Variants of a nanobody against an Hpt domain-containing protein

The starting design is a nanobody that rests mainly through its CDR2 and CDR3 loops on a helical face of an Hpt domain-containing protein from Pseudomonadaceae.

Target sequence: MPDLPMDLDPVVQSTLRELMQDDYPLLLDTFIQDGKKRLATLASSLERQHWDTFRQAAHSFKGSCGNMGAEALQYACERAEQAGLHGDAEVASQCYLEMRELFQRVQLRLER

Starting nanobody: EVQLVESGGRLVRTGGSLRLSCAASGDINRGYVMGWFRQAPGKEREVVAEIMLSLNSAWHADFVKGRFTISRDNAKNTVYLQMNSLKPEDTAVYYCAAYNIADVDEEDFHWGQGTQVTVSS

A model of the two together, with the target as the first chain:
Amino acid sequence: MPDLPMDLDPVVQSTLRELMQDDYPLLLDTFIQDGKKRLATLASSLERQHWDTFRQAAHSFKGSCGNMGAEALQYACERAEQAGLHGDAEVASQCYLEMRELFQRVQLRLER
Amino acid sequence: EVQLVESGGRLVRTGGSLRLSCAASGDINRGYVMGWFRQAPGKEREVVAEIMLSLNSAWHADFVKGRFTISRDNAKNTVYLQMNSLKPEDTAVYYCAAYNIADVDEEDFHWGQGTQVTVSS
């Protein structure tokens, strides 16, 4: 069985905490606020079926999730990006709802 | 204003089935998601299943896949949760929620009062 992707990689988070020190809370807040904005962009572009915008937002969010160690959310972003590339509204909507759940789990873990 | 009324929660035995209903009234439109969340004693509330009204597209959490199914009445803003193969760990208060797709904070969601589901061994 393949390993399930992590909600939040503790090694990545430990490394970020050491690197950022007193700025770590600002890094977390920046990620959370940017994530909310990207989810809003995904929502509006999904409703309007603006697939280039949807794909670009998913791609960008994927990068941010990778930097934070949010592996499961990063994978959902990859699937969303592919759905946007193909204009697949059903898969895109399922990915978006999944990304909302995974993002919530990341927020809870970052708040401990 | 949006109001949500859940019904159908009760005591059932392990392996049993139950159907929950959530009727929505007020300004619900195509841009809304409706869904089911649950909260067991001493645990945080967690999403069970959601359905995007504009696309009639459903999503289910992994821990209920194959056992629970969300659906809606095409003519009304009513969603259902069919729960099969129930286990004691499914014991929780089940909440209906509705939110505009652009709302990301659960504090901005519309919530029902909750309906108790208890699964006995």

Numbering runs sequentially along each chain, without an antibody scheme. The binder's Val33, Met52 and Trp59 gather around target Leu97, while CDR3 hydrogen-bonds to target Tyr96 and Arg100 and reaches target Lys36. All structures and binding effects here are computed and would need checking by experiment. Each candidate makes replacements in the baseline, the best binder so far.

1. What does V33Y+D105E do, given that Val33 touches target Leu97 and Asp105 forms a salt bridge with target Lys36? The candidate is predicted to bind far worse, and the baseline stays. It cannot be placed reliably on the target, so no contacts explain the loss or separate the two replacements.

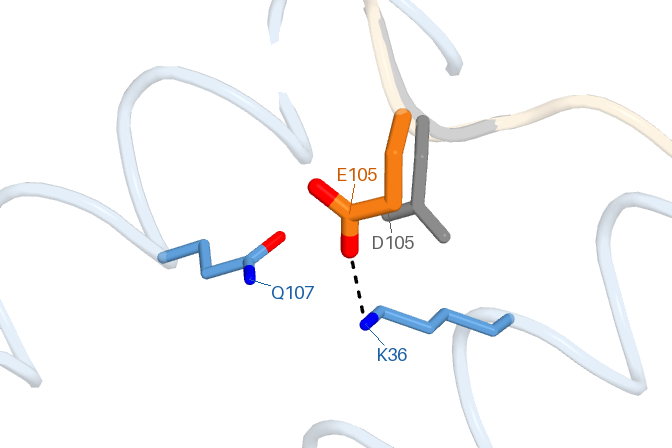
D105E near target Lys36 and Gln107, with the old side chain gray, the new one orange and target residues blue. The close-ups each come from a single predicted structure, whose polar contacts are dashed; some don't hold up in repeat predictions, and the text doesn't count them.

2. Trp59 lies against target Leu97, Glu98 and Glu101, and Asp105 pairs with target Lys36. How does W59Y+D105N fare? Predicted binding is about the same, leaving the baseline in place. Tyr59 keeps the same partners, Asn105 makes no lasting contact, and the binder's Ile101 leaves target Ala43. A smaller ring seems adequate and the salt bridge dispensable, unless their effects cancel.

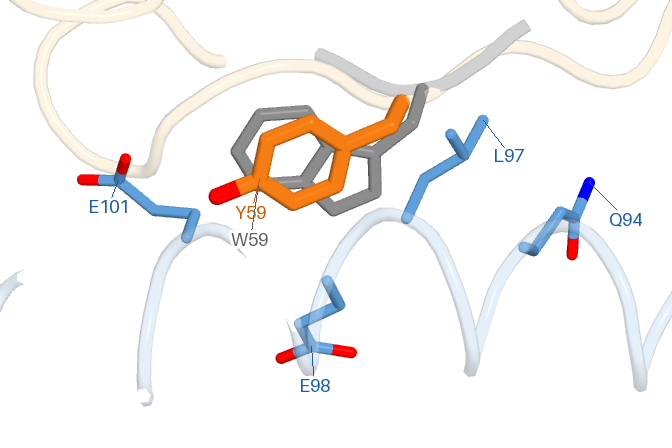
W59Y beside target Gln94, Leu97, Glu98 and Glu101.

3. What happens when L55A shortens the CDR2 leucine that touches target Ala89? The modelled interaction gets weaker, so leucine stays. There is no dependable bound arrangement to inspect, but alanine may be too short to offer the target a useful contact.

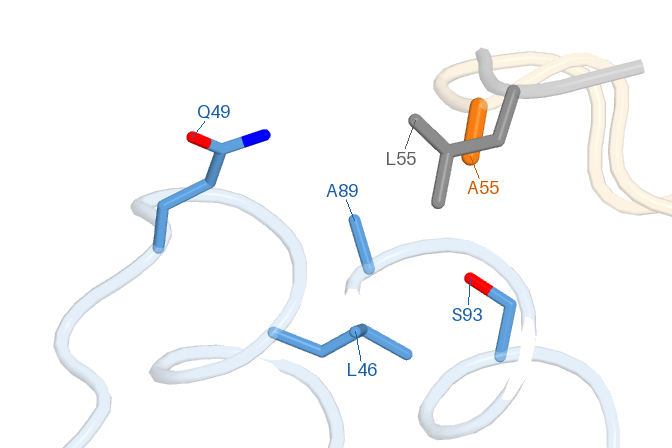
L55A with target Leu46, Gln49, Ala89 and Ser93.

4. In CDR2, Met52 contacts target Leu46, Ser93 and Leu97, while Ser57 hydrogen-bonds to that same Ser93. What follows from M52I+S57V? This candidate is predicted to bind better and becomes the baseline. Ile52 keeps target Ser93 and Leu97, and Val57 trades the hydrogen bond for packing against target Glu90 and Ser93. Compact, branched side chains may fit this helix well, though neither replacement can be credited alone.

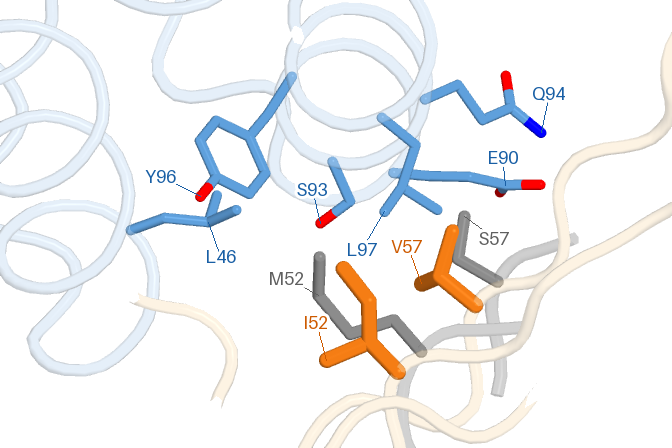
M52I+S57V among target Leu46, Glu90, Ser93, Gln94, Tyr96 and Leu97.

5. Asn56 has no stable partner on the target, and Asp103 bonds through its backbone to target Arg100. Does N56D+D103V matter? The pair is predicted to bind worse and is dropped. Asp56 still has no partner and Val103 keeps the backbone bond, so the contacts leave the decline unexplained.

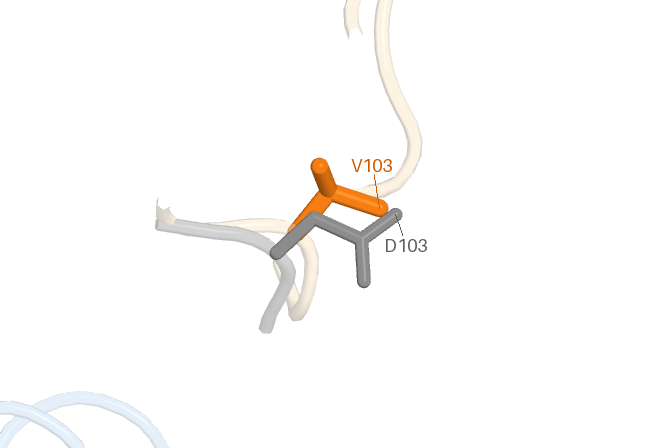
D103V, with no target residue close enough to be drawn.

6. In the current baseline, Leu55 leans on target Leu46. What is the effect of L55N? The modelled interaction gets much stronger, and Asn55 is carried forward. Its amide hydrogen-bonds to target Ser93. That hydroxyl lost a bonding partner when the binder's Ser57 became valine, so asparagine plausibly fills a polar vacancy that neither leucine nor alanine could.

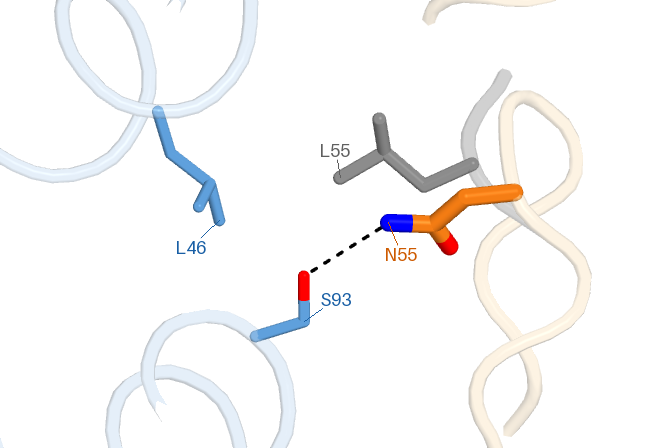
L55N next to target Leu46 and Ser93.

7. How does E50L+D105Y compare, when Glu50 rests on target Leu97 and Asp105 pairs with target Lys36? Predicted binding is much worse, and both acids stay. Leu50 touches target Leu97 and Glu101, while Tyr105 lies against target Lys36 without a salt bridge. Candidate 2 tolerated losing that bridge, so tyrosine's bulk or the change at position 50 is a likelier cause.

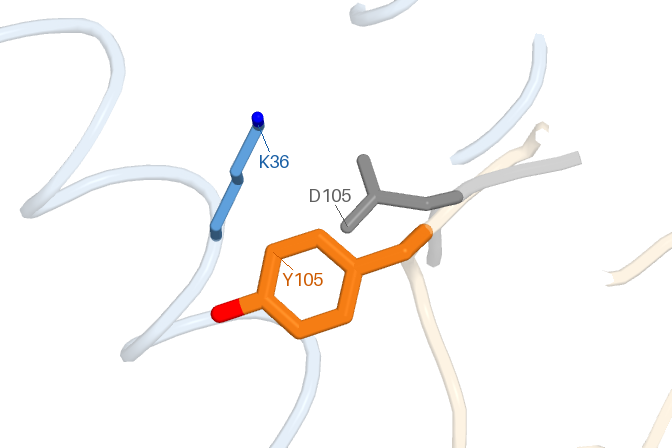
D105Y beside target Lys36.

8. What does V33Y do alone, at the CDR1 valine that meets target Leu97? It makes the modelled interaction far weaker, and valine is retained. Tyr33 reaches target Tyr96 as well as Leu97, but the binder's Tyr99 loses its hydrogen bond to target Arg100, and its Ile101 loses both packing and backbone bonding with target Tyr96. The large ring probably crowds CDR3 out of position, which may also account for candidate 1.

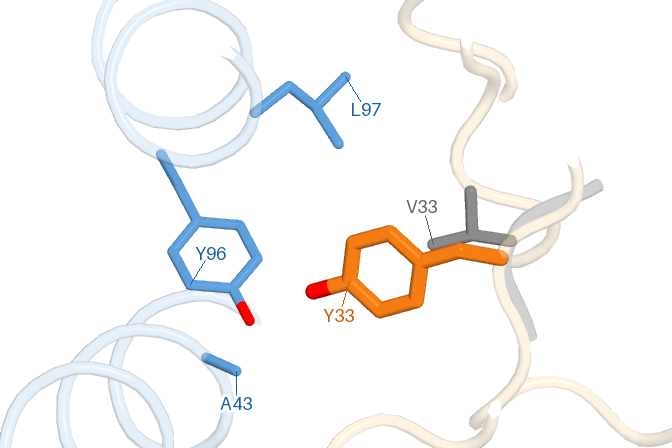
V33Y with target Ala43, Tyr96 and Leu97.

9. Ser54 makes no persistent target contact, and Glu106 only grazes target Gln104. What comes of S54F+E106R? The result is predicted to bind better and takes over as baseline. Phe54 settles against target Leu46 and Glu47, and Arg106 forms a salt bridge with target Glu101. Elsewhere in the binder, Arg30 pairs with target Glu47 as Ile101 leaves it, and Ala102 meets target Ala40. Added nonpolar contact and complementary charge may both contribute.

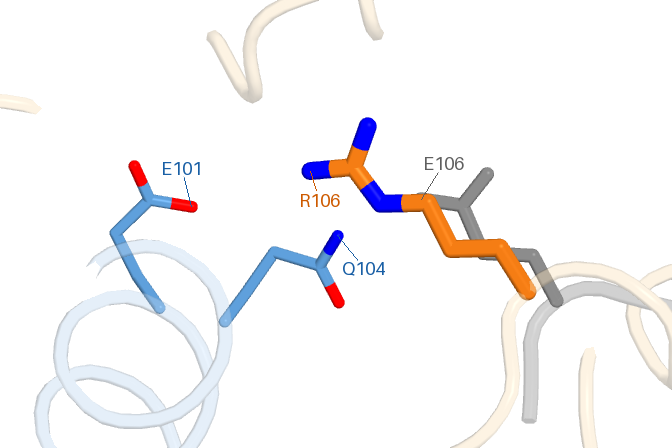
E106R near target Glu101 and Gln104.

10. Ile52 touches target Ser93 and Leu97; the binder's Ile101 sits against target Ala43 and Tyr96, with backbone bonds to target Tyr96 and Arg100. How does I52M+I101F perform? It is predicted to bind far worse and is set aside. Both positions keep their partners, with Met52 adding target Leu46 and Tyr96 and Phe101 adding target Glu47. However, the Arg30 salt bridge and Ala102 contact vanish, suggesting that the new side chains displace neighboring parts of the binder.

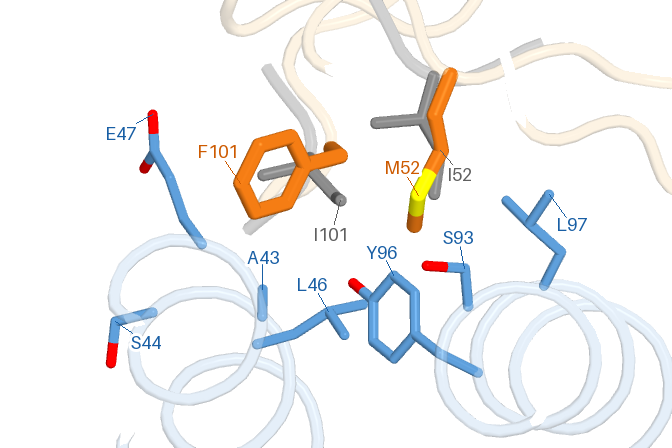
I52M+I101F among target Ala43, Leu46, Glu47, Ser93, Tyr96 and Leu97.

11. With Ile52 against target Ser93 and Leu97, and Arg106 paired with target Glu101, what does I52S+R106L give? The modelled interaction gets much weaker, so the baseline holds. Ser52 has no lasting contact, and Leu106 touches target Gln104 instead of making a salt bridge. The binder also loses the links from Arg30, Glu50 and Ala58 to target Glu47, Leu97 and Gln94, respectively. A packing gap and lost charge pairing could each be responsible.

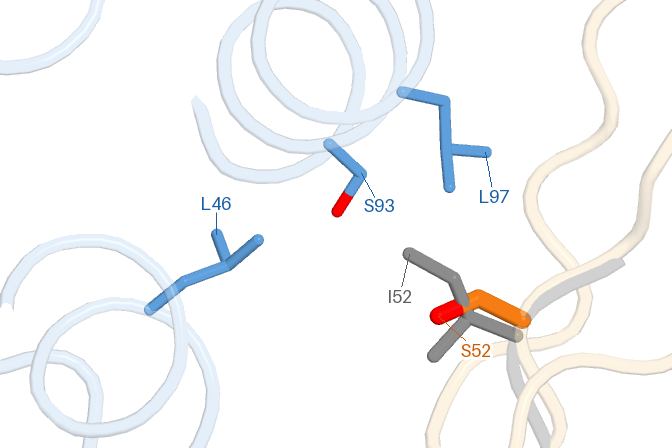
I52S with target Leu46, Ser93 and Leu97.

12. Phe54 covers target Leu46 and Glu47, and the backbone of Asp103 bonds to target Arg100. Where does F54L+D103L land? It falls far below the baseline in predicted binding and is not kept. Leu54 holds only target Glu47, Leu103 retains the backbone bond, and the binder's Arg30 and Ala102 lose their contacts. Losing the ring may matter, but so may losing Asp103, which was also replaced in candidate 5.

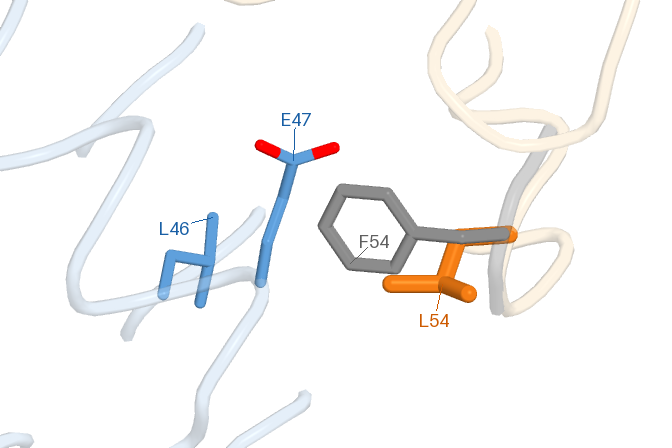
F54L beside target Leu46 and Glu47.

13. What about V33Y+D103G, replacing the valine on target Leu97 and the aspartate whose backbone meets target Arg100? This pair is predicted to bind much worse, and the baseline stands. Gly103 preserves the backbone bond. Tyr33 again reaches target Tyr96, which again loses its hydrogen bond with the binder's Ile101, while Ala58 and Trp59 let go of target Gln94. Tyrosine alone could explain the result, leaving glycine's share unknown.

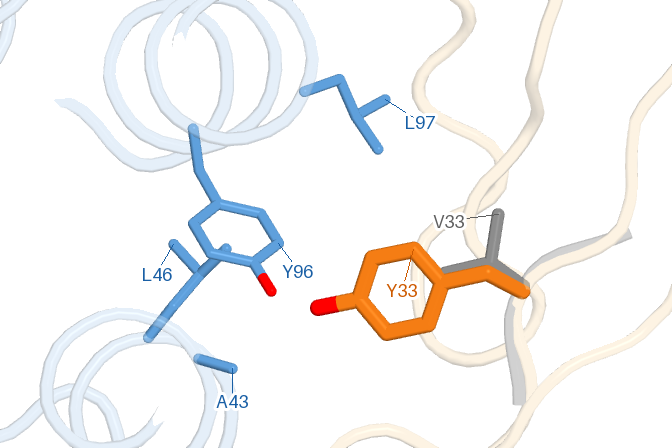
V33Y among target Ala43, Leu46, Tyr96 and Leu97.

14. Asn55 hydrogen-bonds to target Ser93, and Val104 contacts target Lys36 and Leu39. What if N55Q+V104L adds a carbon to each? The modelled interaction weakens, and neither replacement is adopted. Gln55 keeps the bond and Leu104 adds target Arg100, yet the binder's Arg30 and Ala102 disengage. The longer side chains may shift how the nanobody sits.

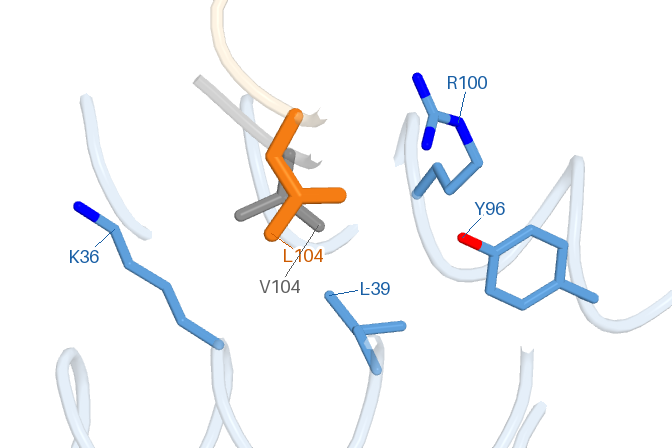
V104L with target Lys36, Leu39, Tyr96 and Arg100.

15. Val57 lies along target Glu90, Ser93 and Gln94, while Arg106 pairs with target Glu101. How does V57R+R106N turn out? The candidate is predicted to bind far worse and is discarded. Arg57 gains a salt bridge to target Glu90, and Asn106 hydrogen-bonds to target Arg100, which loses its bond with the binder's Tyr99. The binder's Val47 and Trp59 also leave target Glu101 and Glu98, respectively. The new polar links apparently cannot repay these losses and that of the Arg106 bridge.

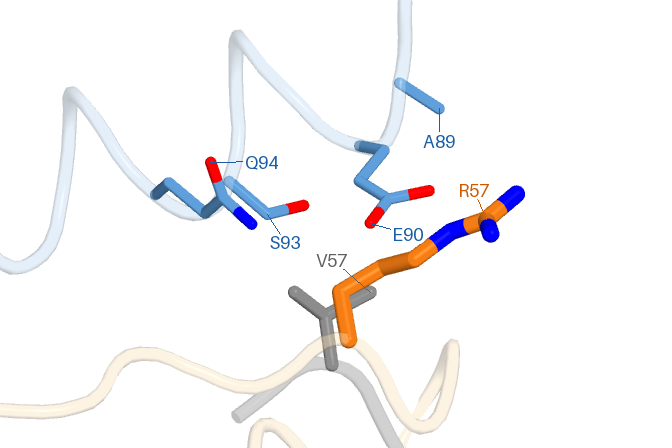
V57R near target Ala89, Glu90, Ser93 and Gln94.

16. In CDR3, Tyr99 both presses against and hydrogen-bonds to target Arg100, and Ala102 touches target Ala40. What does Y99V+A102E change? The modelled interaction is essentially unchanged, so the baseline remains. Val99 only brushes target Arg100, Glu102 rests on target Ala43, and the binder's Ile101 loses its backbone bond to target Arg100. The contacts do not show why these losses cost so little.

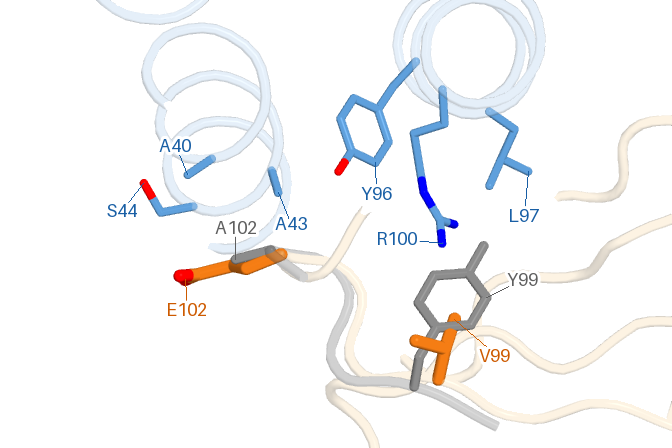
Y99V+A102E among target Ala40, Ala43, Tyr96, Leu97 and Arg100.

The best design overall is candidate 9, which carries M52I+S54F+L55N+S57V+E106R and is predicted to bind far better than the start.

Its sequence: EVQLVESGGRLVRTGGSLRLSCAASGDINRGYVMGWFRQAPGKEREVVAEIILFNNVAWHADFVKGRFTISRDNAKNTVYLQMNSLKPEDTAVYYCAAYNIADVDREDFHWGQGTQVTVSS

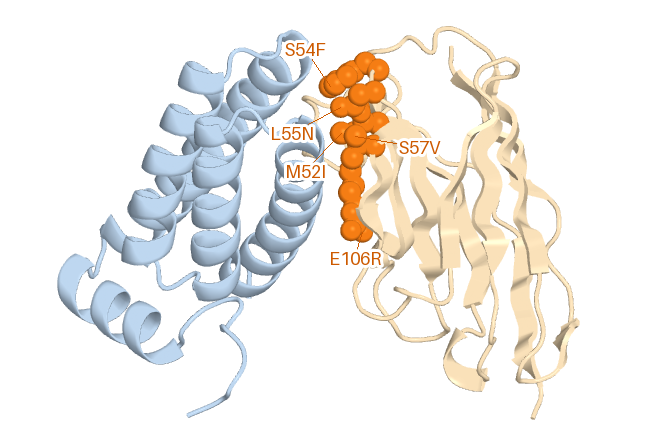
The whole final complex, with the target pale blue, the binder pale orange and side chains that differ from the start as orange spheres.

The predictions favor a binder that fits compactly around target Ser93 and Leu97, using Val33, Ile52 and Val57, with an aromatic ring at position 59. The clearest single gain comes from Asn55, a short amide that hydrogen-bonds to target Ser93. Phe54 on target Leu46 and Glu47, and Arg106 opposite target Glu101, are favored as a pair. In CDR3, Ile101 and Val104 supply moderately sized nonpolar side chains against target Ala43 and Leu39, respectively, while the loop's backbone holds target Tyr96 and Arg100.

The predictions argue most directly against tyrosine at binder position 33 and alanine at 55. Paired replacements also caution against serine at 52, extra bulk at 57, 101, 104 or 105, and removing Glu50 or Asp103. The binder's Tyr99 hydrogen bond and Asp105 salt bridge appear more negotiable. Added contacts tend to be disfavored when they come at the expense of those the neighboring loops already make.